Target, a bacterial DksA/TraR C4-type zinc finger domain-containing protein: MAAMDKNKLVHFTKKLLTEYERVQKELGYLQTDIAELEGTSLVTEYEEKSSIEEQKDYILNFLTHDAAELKEIQLALQKTLDGTYGICERCGQTIEEDRLEAVPTGRYCKKCEEELEKEQR

Starting design, a 64-residue minibinder: MSRRRRRALRESREASRAFQRALRRLVEALENGGDDDDIARARRVAEHASPILWKASDEFLRAQ

This is the structural model for those sequences.
């Protein structure tokens, strides 16, 4: 059944919002770190600039991961508004609640996740 | 950081906060037994904020 009862929907929406806030805060710290390195680069000579660019590349990898995570959470939150949260994107069946409890941004039920993994082999 | 990247970041964070606030108000209406009109109003505010967030998020990623 597509619809989740009100209490469960509230529960998962709260989980998603908490995680969104955590990741958003982390992303903000990483962007501040990049801005500080960019300021240092403006006043620094050649050799120090190379080290700064390596540090920036390292931080940008984490920023990319956080941005991807935020998009997954945004999608899940949109589904709570659309009434489609907890519906498998592949088969249309309800995603198991224990899977959603473990990974609230989950898009597939257990069966379809296993099928997708076989297709990657 | 360039002015374009800083503006895109600021706008993305503002849109994110607006969306989060709207969803929290919807959750509060649902938990506190808000009548159907209160819940519908809170939902519509969240639905209005969502496309603004998606646009701001896309512009932020393009500015990277």
């Amino acid at each position: 059944m597509a619809a989740m009862d009100k209490n469960k929907l509230v529960h998962f929406t709260k989980k998603l919002l908490t995680e969104y806030e955590r990741v958003q805060k982390e992303l903000g710290y990483l962007q501040t770190d990049i801005a500080e390195l960019e300021g240092t680069s403006l006043v620094t000579e050649y050799e120090e600039k190379s080290s700064i660019e390596e540090q920036k590349d390292y931080i940008l990898n984490f920023l990319t991961h956080d941005a991807a995570e935020l998009k997954e959470i945004q999608l899940a939150l949109q589904k709570t508004l659309d009434g489609t949260y907890g519906i498998c994107e592949r088969c249309g069946q309800t995603i198991e609640e224990d899977r959603l409890e473990a990974v609230p941004t989950g898009r597939y039920c257990k069966k379809c996740e296993e099928e997708l993994e076989k297709e990657q082999r | 950081m360039s002015r374009r990247r800083r503006r895109a970041l600021r706008e993305s964070r503002e849109a994110s906060r607006a969306f989060q606030r709207a969803l929290r108000r919807l959750v509060e209406a649902l938990e506190n037994g808000g009548d159907d009109d209160d819940i519908a109003r809170a939902r519509r505010v969240a639905e209005h904020a969502s496309p603004i967030l998606w646009k701001a998020s896309d512009e932020f990623l393009r500015a990277q």

The site is a helical surface of the target. The binder's first helix runs past target V10, K14, L17, Y20, E21, Q24, Q31 and E38, and its second lies along target K71, Q74, L75, Q78 and L81. All structures here are computed, so every effect on binding is a prediction, not a measurement.

Each round mutates the reference, meaning the best design so far, and is compared with it. Mutations are always in the binder.

## Round 1: L23Y and D58L

Binder L23 rests against target L17, L77 and L81, while binder D58 forms a salt bridge with target K71. Modeled together, L23Y and D58L appear to impair binding. The tyrosine keeps the leucine contacts and hydrogen-bonds to the backbone of target L77, but L58 finds no steady partner. Either the bulkier ring or the lost charge pair could be responsible. The starting design remains the reference.

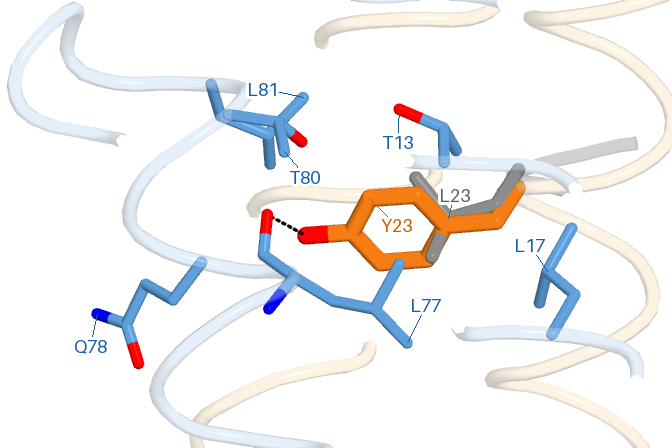
L23Y near target L17, L77 and L81, with the old side chain gray, the new one orange and target residues blue. Throughout, dashed lines are the polar contacts of just the one model drawn; some don't hold up in repeat predictions, and the text doesn't count them.

## Round 2: F19L and R24E

Binder F19 lies against target L77 and L81, and binder R24 pairs with target E21. With F19L and R24E present, the binder's hold is predicted to loosen sharply. L19 only grazes target Y20, and E24 gives up the salt bridge. Leucine may be too short to fill the ring's place, though the charge reversal is not tested separately. Neither is kept.

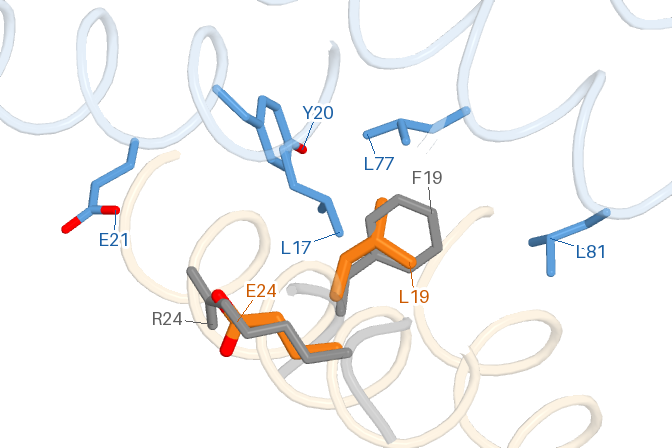
F19L and R24E with target L17, Y20, E21, L77 and L81.

## Round 3: Q20F and L53N

Binder Q20 sits against target L17 and Y20, and binder L53 against target Q74. Under Q20F and L53N, predicted affinity goes down. The phenylalanine extends to target E21, and the asparagine hydrogen-bonds to target Q74, which loses its bond to binder S57. A nonpolar ring may suit the acidic neighbor poorly, but the cause is unresolved. Both are dropped.

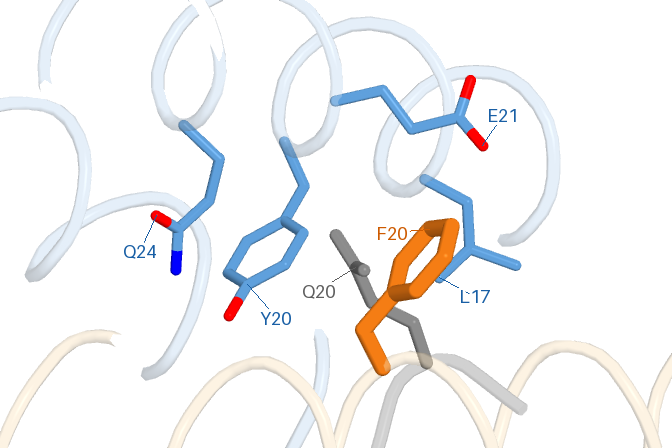
Q20F beside target L17, Y20, E21 and Q24.

## Round 4: R24P and L30H

Binder R24 bridges to target E21, and binder L30 leans on target K6 and V10. Computed affinity following R24P and L30H turns out far lower, so the pair is discarded. The binder cannot be placed reliably on the target. Proline lacks the backbone NH a helix needs and probably disrupts the first helix, while histidine makes a hydrophobic contact more polar.

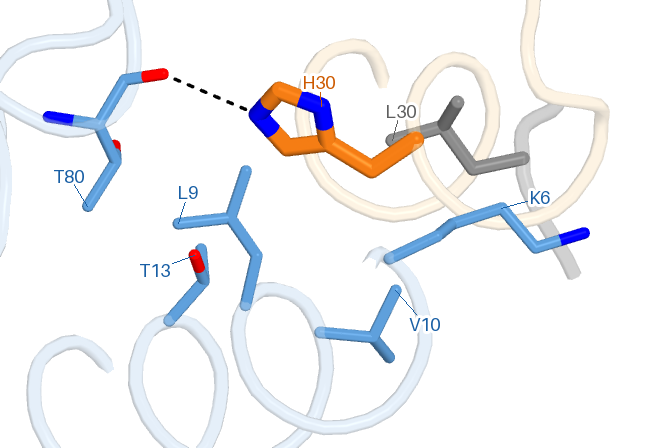
L30H near target K6, L9, V10 and T13.

## Round 5: E31A

Binder E31 touches target V10 and K14, forming a salt bridge with the lysine. Variant E31A is predicted to roughly preserve affinity. Alanine still meets target V10, and binder V27 now does too. The bridge therefore seems dispensable, perhaps because water competes for the charges at this end of the interface. The reference is unchanged.

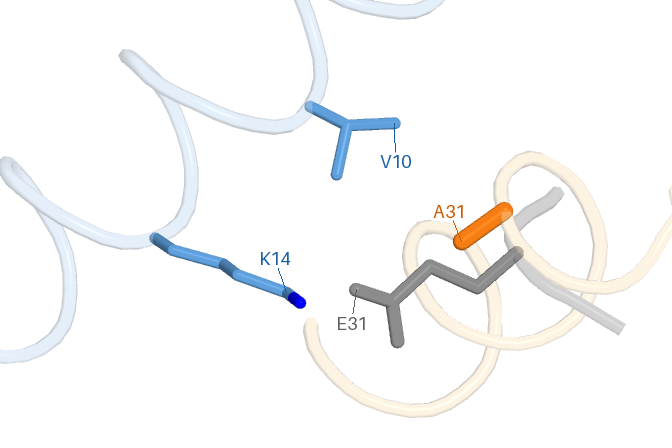
E31A beside target V10 and K14.

## Round 6: R43Q and F60Y

Binder R43 only brushes target L81, and binder F60 rests on target Q31. The model estimates that R43Q with F60Y diminishes binding. Both new residues keep those contacts, while binder L61 leaves target K71. So small a shift does little to explain the result, and neither mutation is retained.

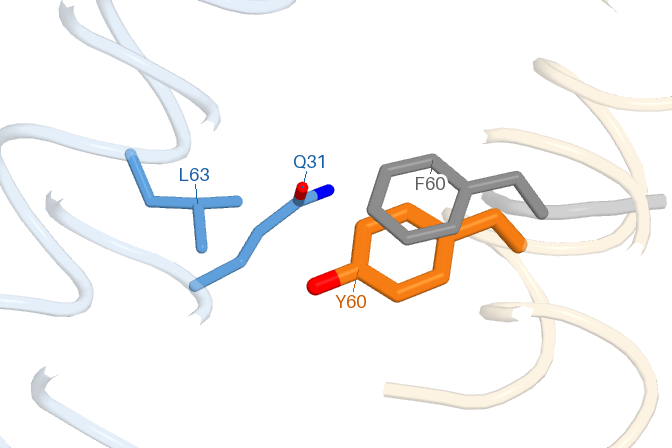
F60Y near target Q31 and L63.

## Round 7: Q20I and E31L

Binder Q20 contacts target L17 and Y20, and binder E31 contacts target V10 and K14. The modeled pair Q20I and E31L appears to impair binding and is set aside. Isoleucine additionally reaches target E21, while leucine holds only target V10. Alanine at binder position 31 is tolerated, so the missing salt bridge is an unlikely sole cause. Losing the glutamine or adding leucine's bulk is more plausible.

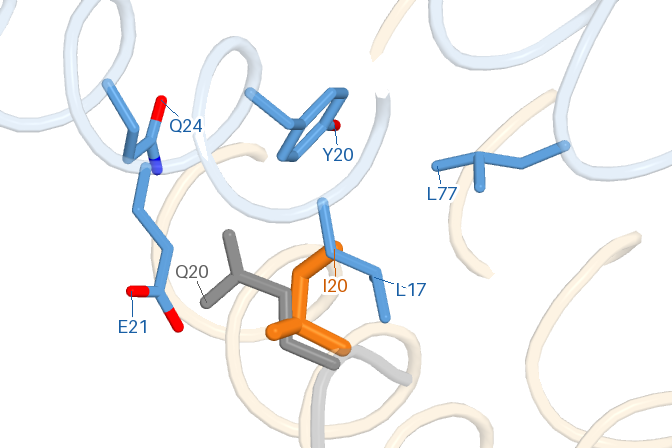
Q20I among target L17, Y20, E21 and Q24.

## Round 8: E31L and R43L

Binder E31 pairs with target K14, and binder R43 has only marginal contact with target L81. Provided E31L and R43L are both present, the binder's hold is expected to loosen greatly. No dependable bound arrangement emerges, leaving no contacts to interpret. Swapping charged residues for leucines might unsettle the binder itself. The reference stands.

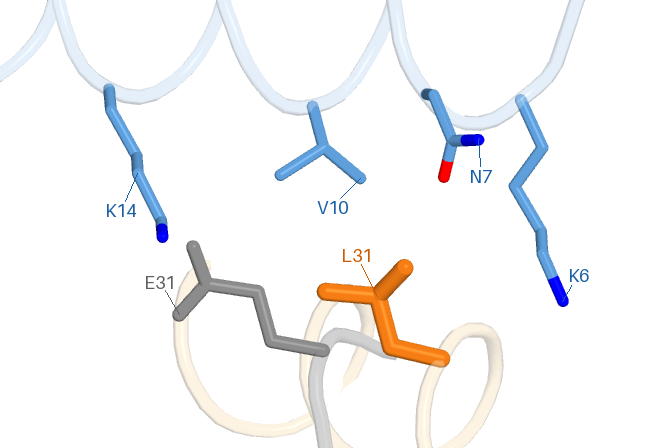
E31L near target K6, N7, V10 and K14.

## Round 9: S16A

Binder S16 sits against target Y20 and hydrogen-bonds to target Y20 and Q24. Under S16A, predicted affinity goes up. Alanine nestles against both residues without those bonds, while binder D58 and L61 lose touch with target K71. Alanine favors helix and has no hydroxyl to strip of water, which may explain the gain in this background. This variant becomes the reference.

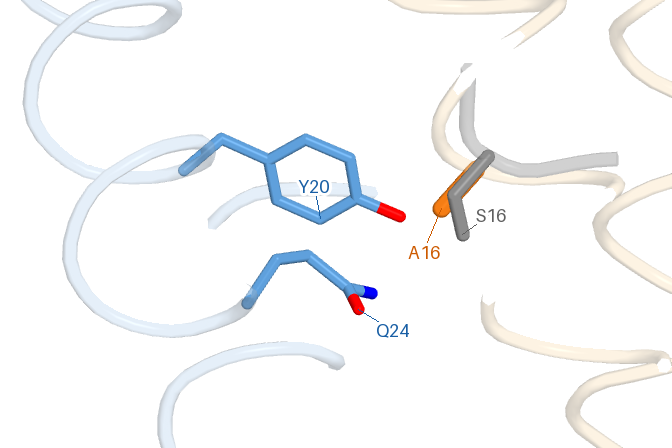
S16A beside target Y20 and Q24.

## Round 10: F19L and Q20Y

Binder F19 covers target L77 and L81, and binder Q20 now lies against target Y20 and E21. Modeled affinity following F19L and Q20Y turns out much lower. The tyrosine hydrogen-bonds to target E21, which loses its bridge to binder R24, and L19 again falls short of the target leucines. Both F19L variants fare very poorly, suggesting that the ring is an anchor, although neither isolates it. Both mutations are rejected.

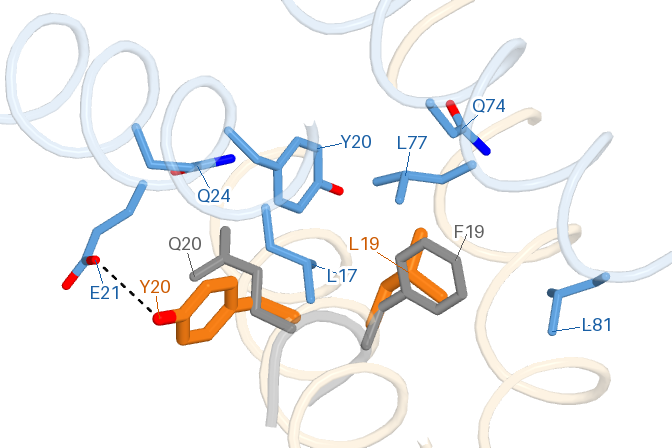
Q20Y and F19L with target L17, Y20, E21, L77 and L81.

## Round 11: Q20G and R43I

Binder Q20 meets target Y20 and E21, while binder R43 skims target L81. The variant with Q20G and R43I is predicted to lower affinity and is not carried forward. Glycine leaves only faint contact with target L17 and Y20, and isoleucine is as peripheral as the arginine. Lost packing and glycine's poor fit in a helix are likely costs, but R43I may contribute.

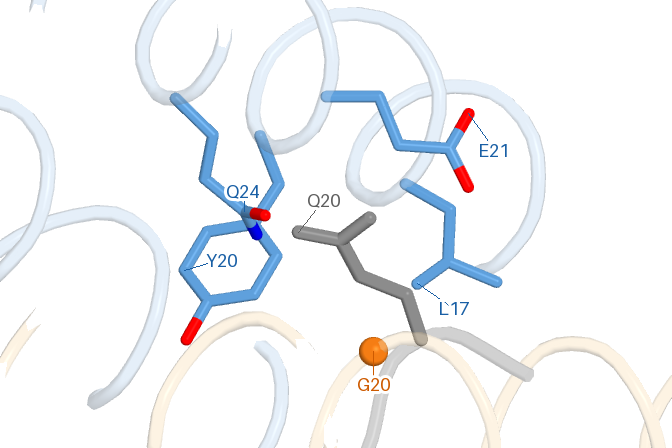
Q20G near target L17, Y20, E21 and Q24.

## Round 12: R43N

Binder R43 lies at the fringe of the site, hardly meeting target L81. By the model's estimate, R43N alone diminishes binding, so arginine stays. Asparagine makes the same faint contact, so the local contacts do not explain the loss. Every replacement tried here removes a positive charge, which may matter to the binder's own structure or its attraction to the target.

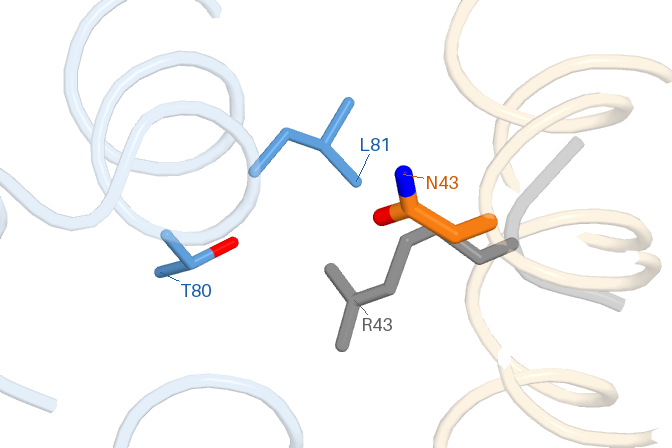
R43N near target T80 and L81.

## Round 13: L23M and W54N

Binder L23 sits among target L17, L77 and L81, and binder W54 lies over target Q74 and L75. In the model, L23M with W54N appears to enhance binding. Methionine keeps target L17 and L81, and asparagine hydrogen-bonds to target Q74 and Q78. Binder R43 also gains a bond to the backbone of target L81. A flexible chain plausibly suits the leucines, and an amide the glutamines, but their shares cannot be separated. Both enter the reference.

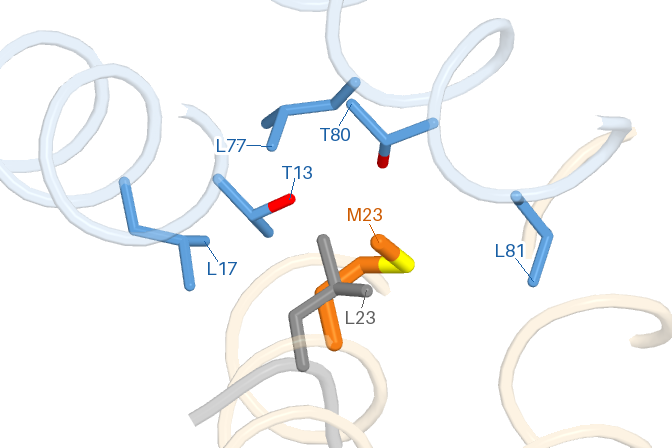
L23M among target T13, L17, L77, T80 and L81.

## Round 14: R6Y and R24E

Binder R6 forms a salt bridge with target E38, while binder R24 touches target L17 and pairs with target E21. With R6Y and R24E in place, the predicted hold stays about the same. The tyrosine settles against target Q31, and the glutamate keeps target L17 despite the like charge of target E21 nearby. Neither bridge seems essential, which points toward F19L as the main cost in round 2. The reference does not change.

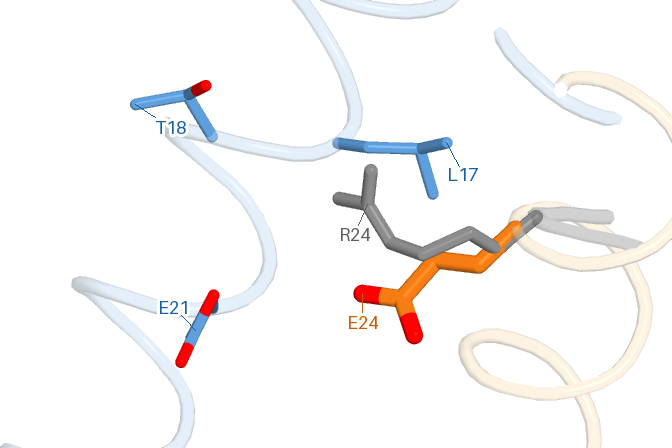
R24E beside target L17, T18 and E21.

## Round 15: R17Q

Binder R17 makes only glancing contact with target Q24. Under R17Q, computed affinity holds about steady. Glutamine is just as loosely engaged, suggesting that this position does not need a charge. The mutation is not adopted.

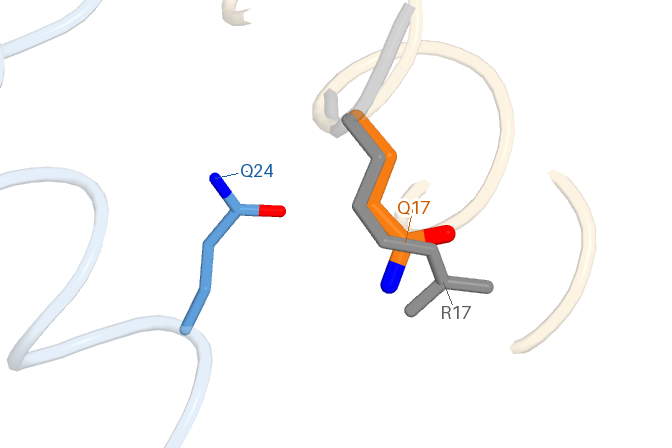
R17Q near target Q24.

## Round 16: R10Q and A16S

Binder R10 brushes target Q31, and binder A16 rests against target Y20. Predicted affinity following R10Q and A16S turns out essentially unchanged. The glutamine has no lasting contact, and serine restores the hydrogen bond to target Y20. Alanine's earlier advantage may depend on the surrounding sequence, or R10Q may offset its loss. The reference keeps R10 and A16.

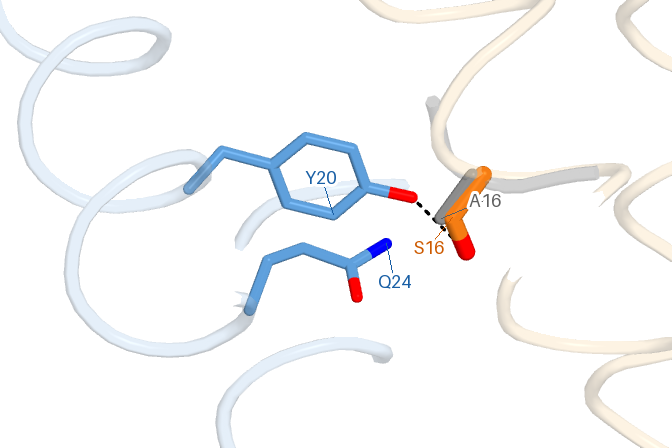
A16S beside target Y20 and Q24.

## Round 17: R24E and L53A

Binder R24 contacts target L17 and E21, and binder L53 leans on target Q74. The variant with R24E and L53A is predicted to enhance affinity and becomes the reference. A53 still touches target Q74 and bonds to it through the backbone. Binder A16 gains target L70, and binder F19 gains target Y20 and Q74. Since E24 faces a like charge at target E21, closer seating around the smaller alanine is the likelier explanation, though L53A is never tested alone.

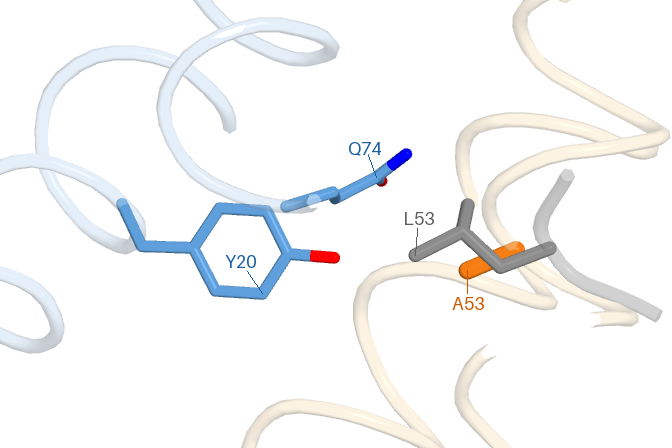
L53A near target Y20 and Q74.

## Round 18: A16S and R17K

Binder A16 fits against target Y20, Q24 and L70, and binder R17 has a backbone hydrogen bond with target Q24. The model estimates that A16S with R17K makes little difference to binding. Serine keeps alanine's neighbors, while lysine only grazes target Q24. Either small residue seems to fit binder position 16 in this background. Neither mutation is kept.

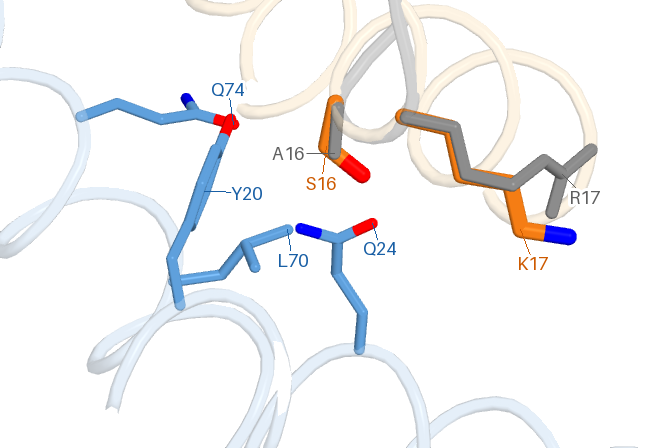
A16S and R17K with target Y20, Q24, L70 and Q74.

## The resulting design

The best design overall is the round 17 variant: MSRRRRRALRESREAARAFQRAMERLVEALENGGDDDDIARARRVAEHASPIANKASDEFLRAQ

It carries S16A, L23M, R24E, L53A and W54N. Its interface is modeled with confidence, and it is predicted to bind far better than the starting design.

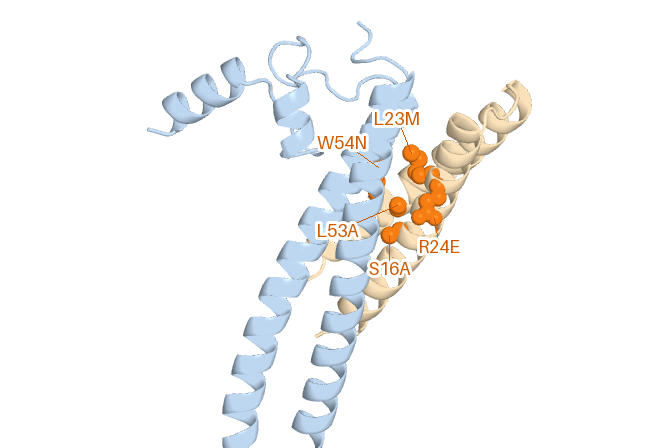
The whole final complex, with the target pale blue, the binder pale orange and side chains that differ from the start as orange spheres.

## What the target favors

The predictions favor a hydrophobic core over target L17, L77 and L81, supplied by aromatic F19 and flexible M23 on the binder. They favor small residues at binder 16 and 53, facing target Y20 and Q74, and amides at binder 20 and 54, which hydrogen-bond to target Q24 and to target Q74 and Q78, respectively. Binder V27 and L30 extend the nonpolar contact toward target V10 and T13. Apart from position 16, these preferences rest on paired mutations or modeled contacts.

Salt bridges from binder 6, 24 and 31 appear expendable, whereas binder R43 is worth keeping despite its peripheral position. The predictions discourage proline or glycine within the first helix, leucine at binder 19 or 31, and aromatic or branched hydrophobic replacements for binder Q20.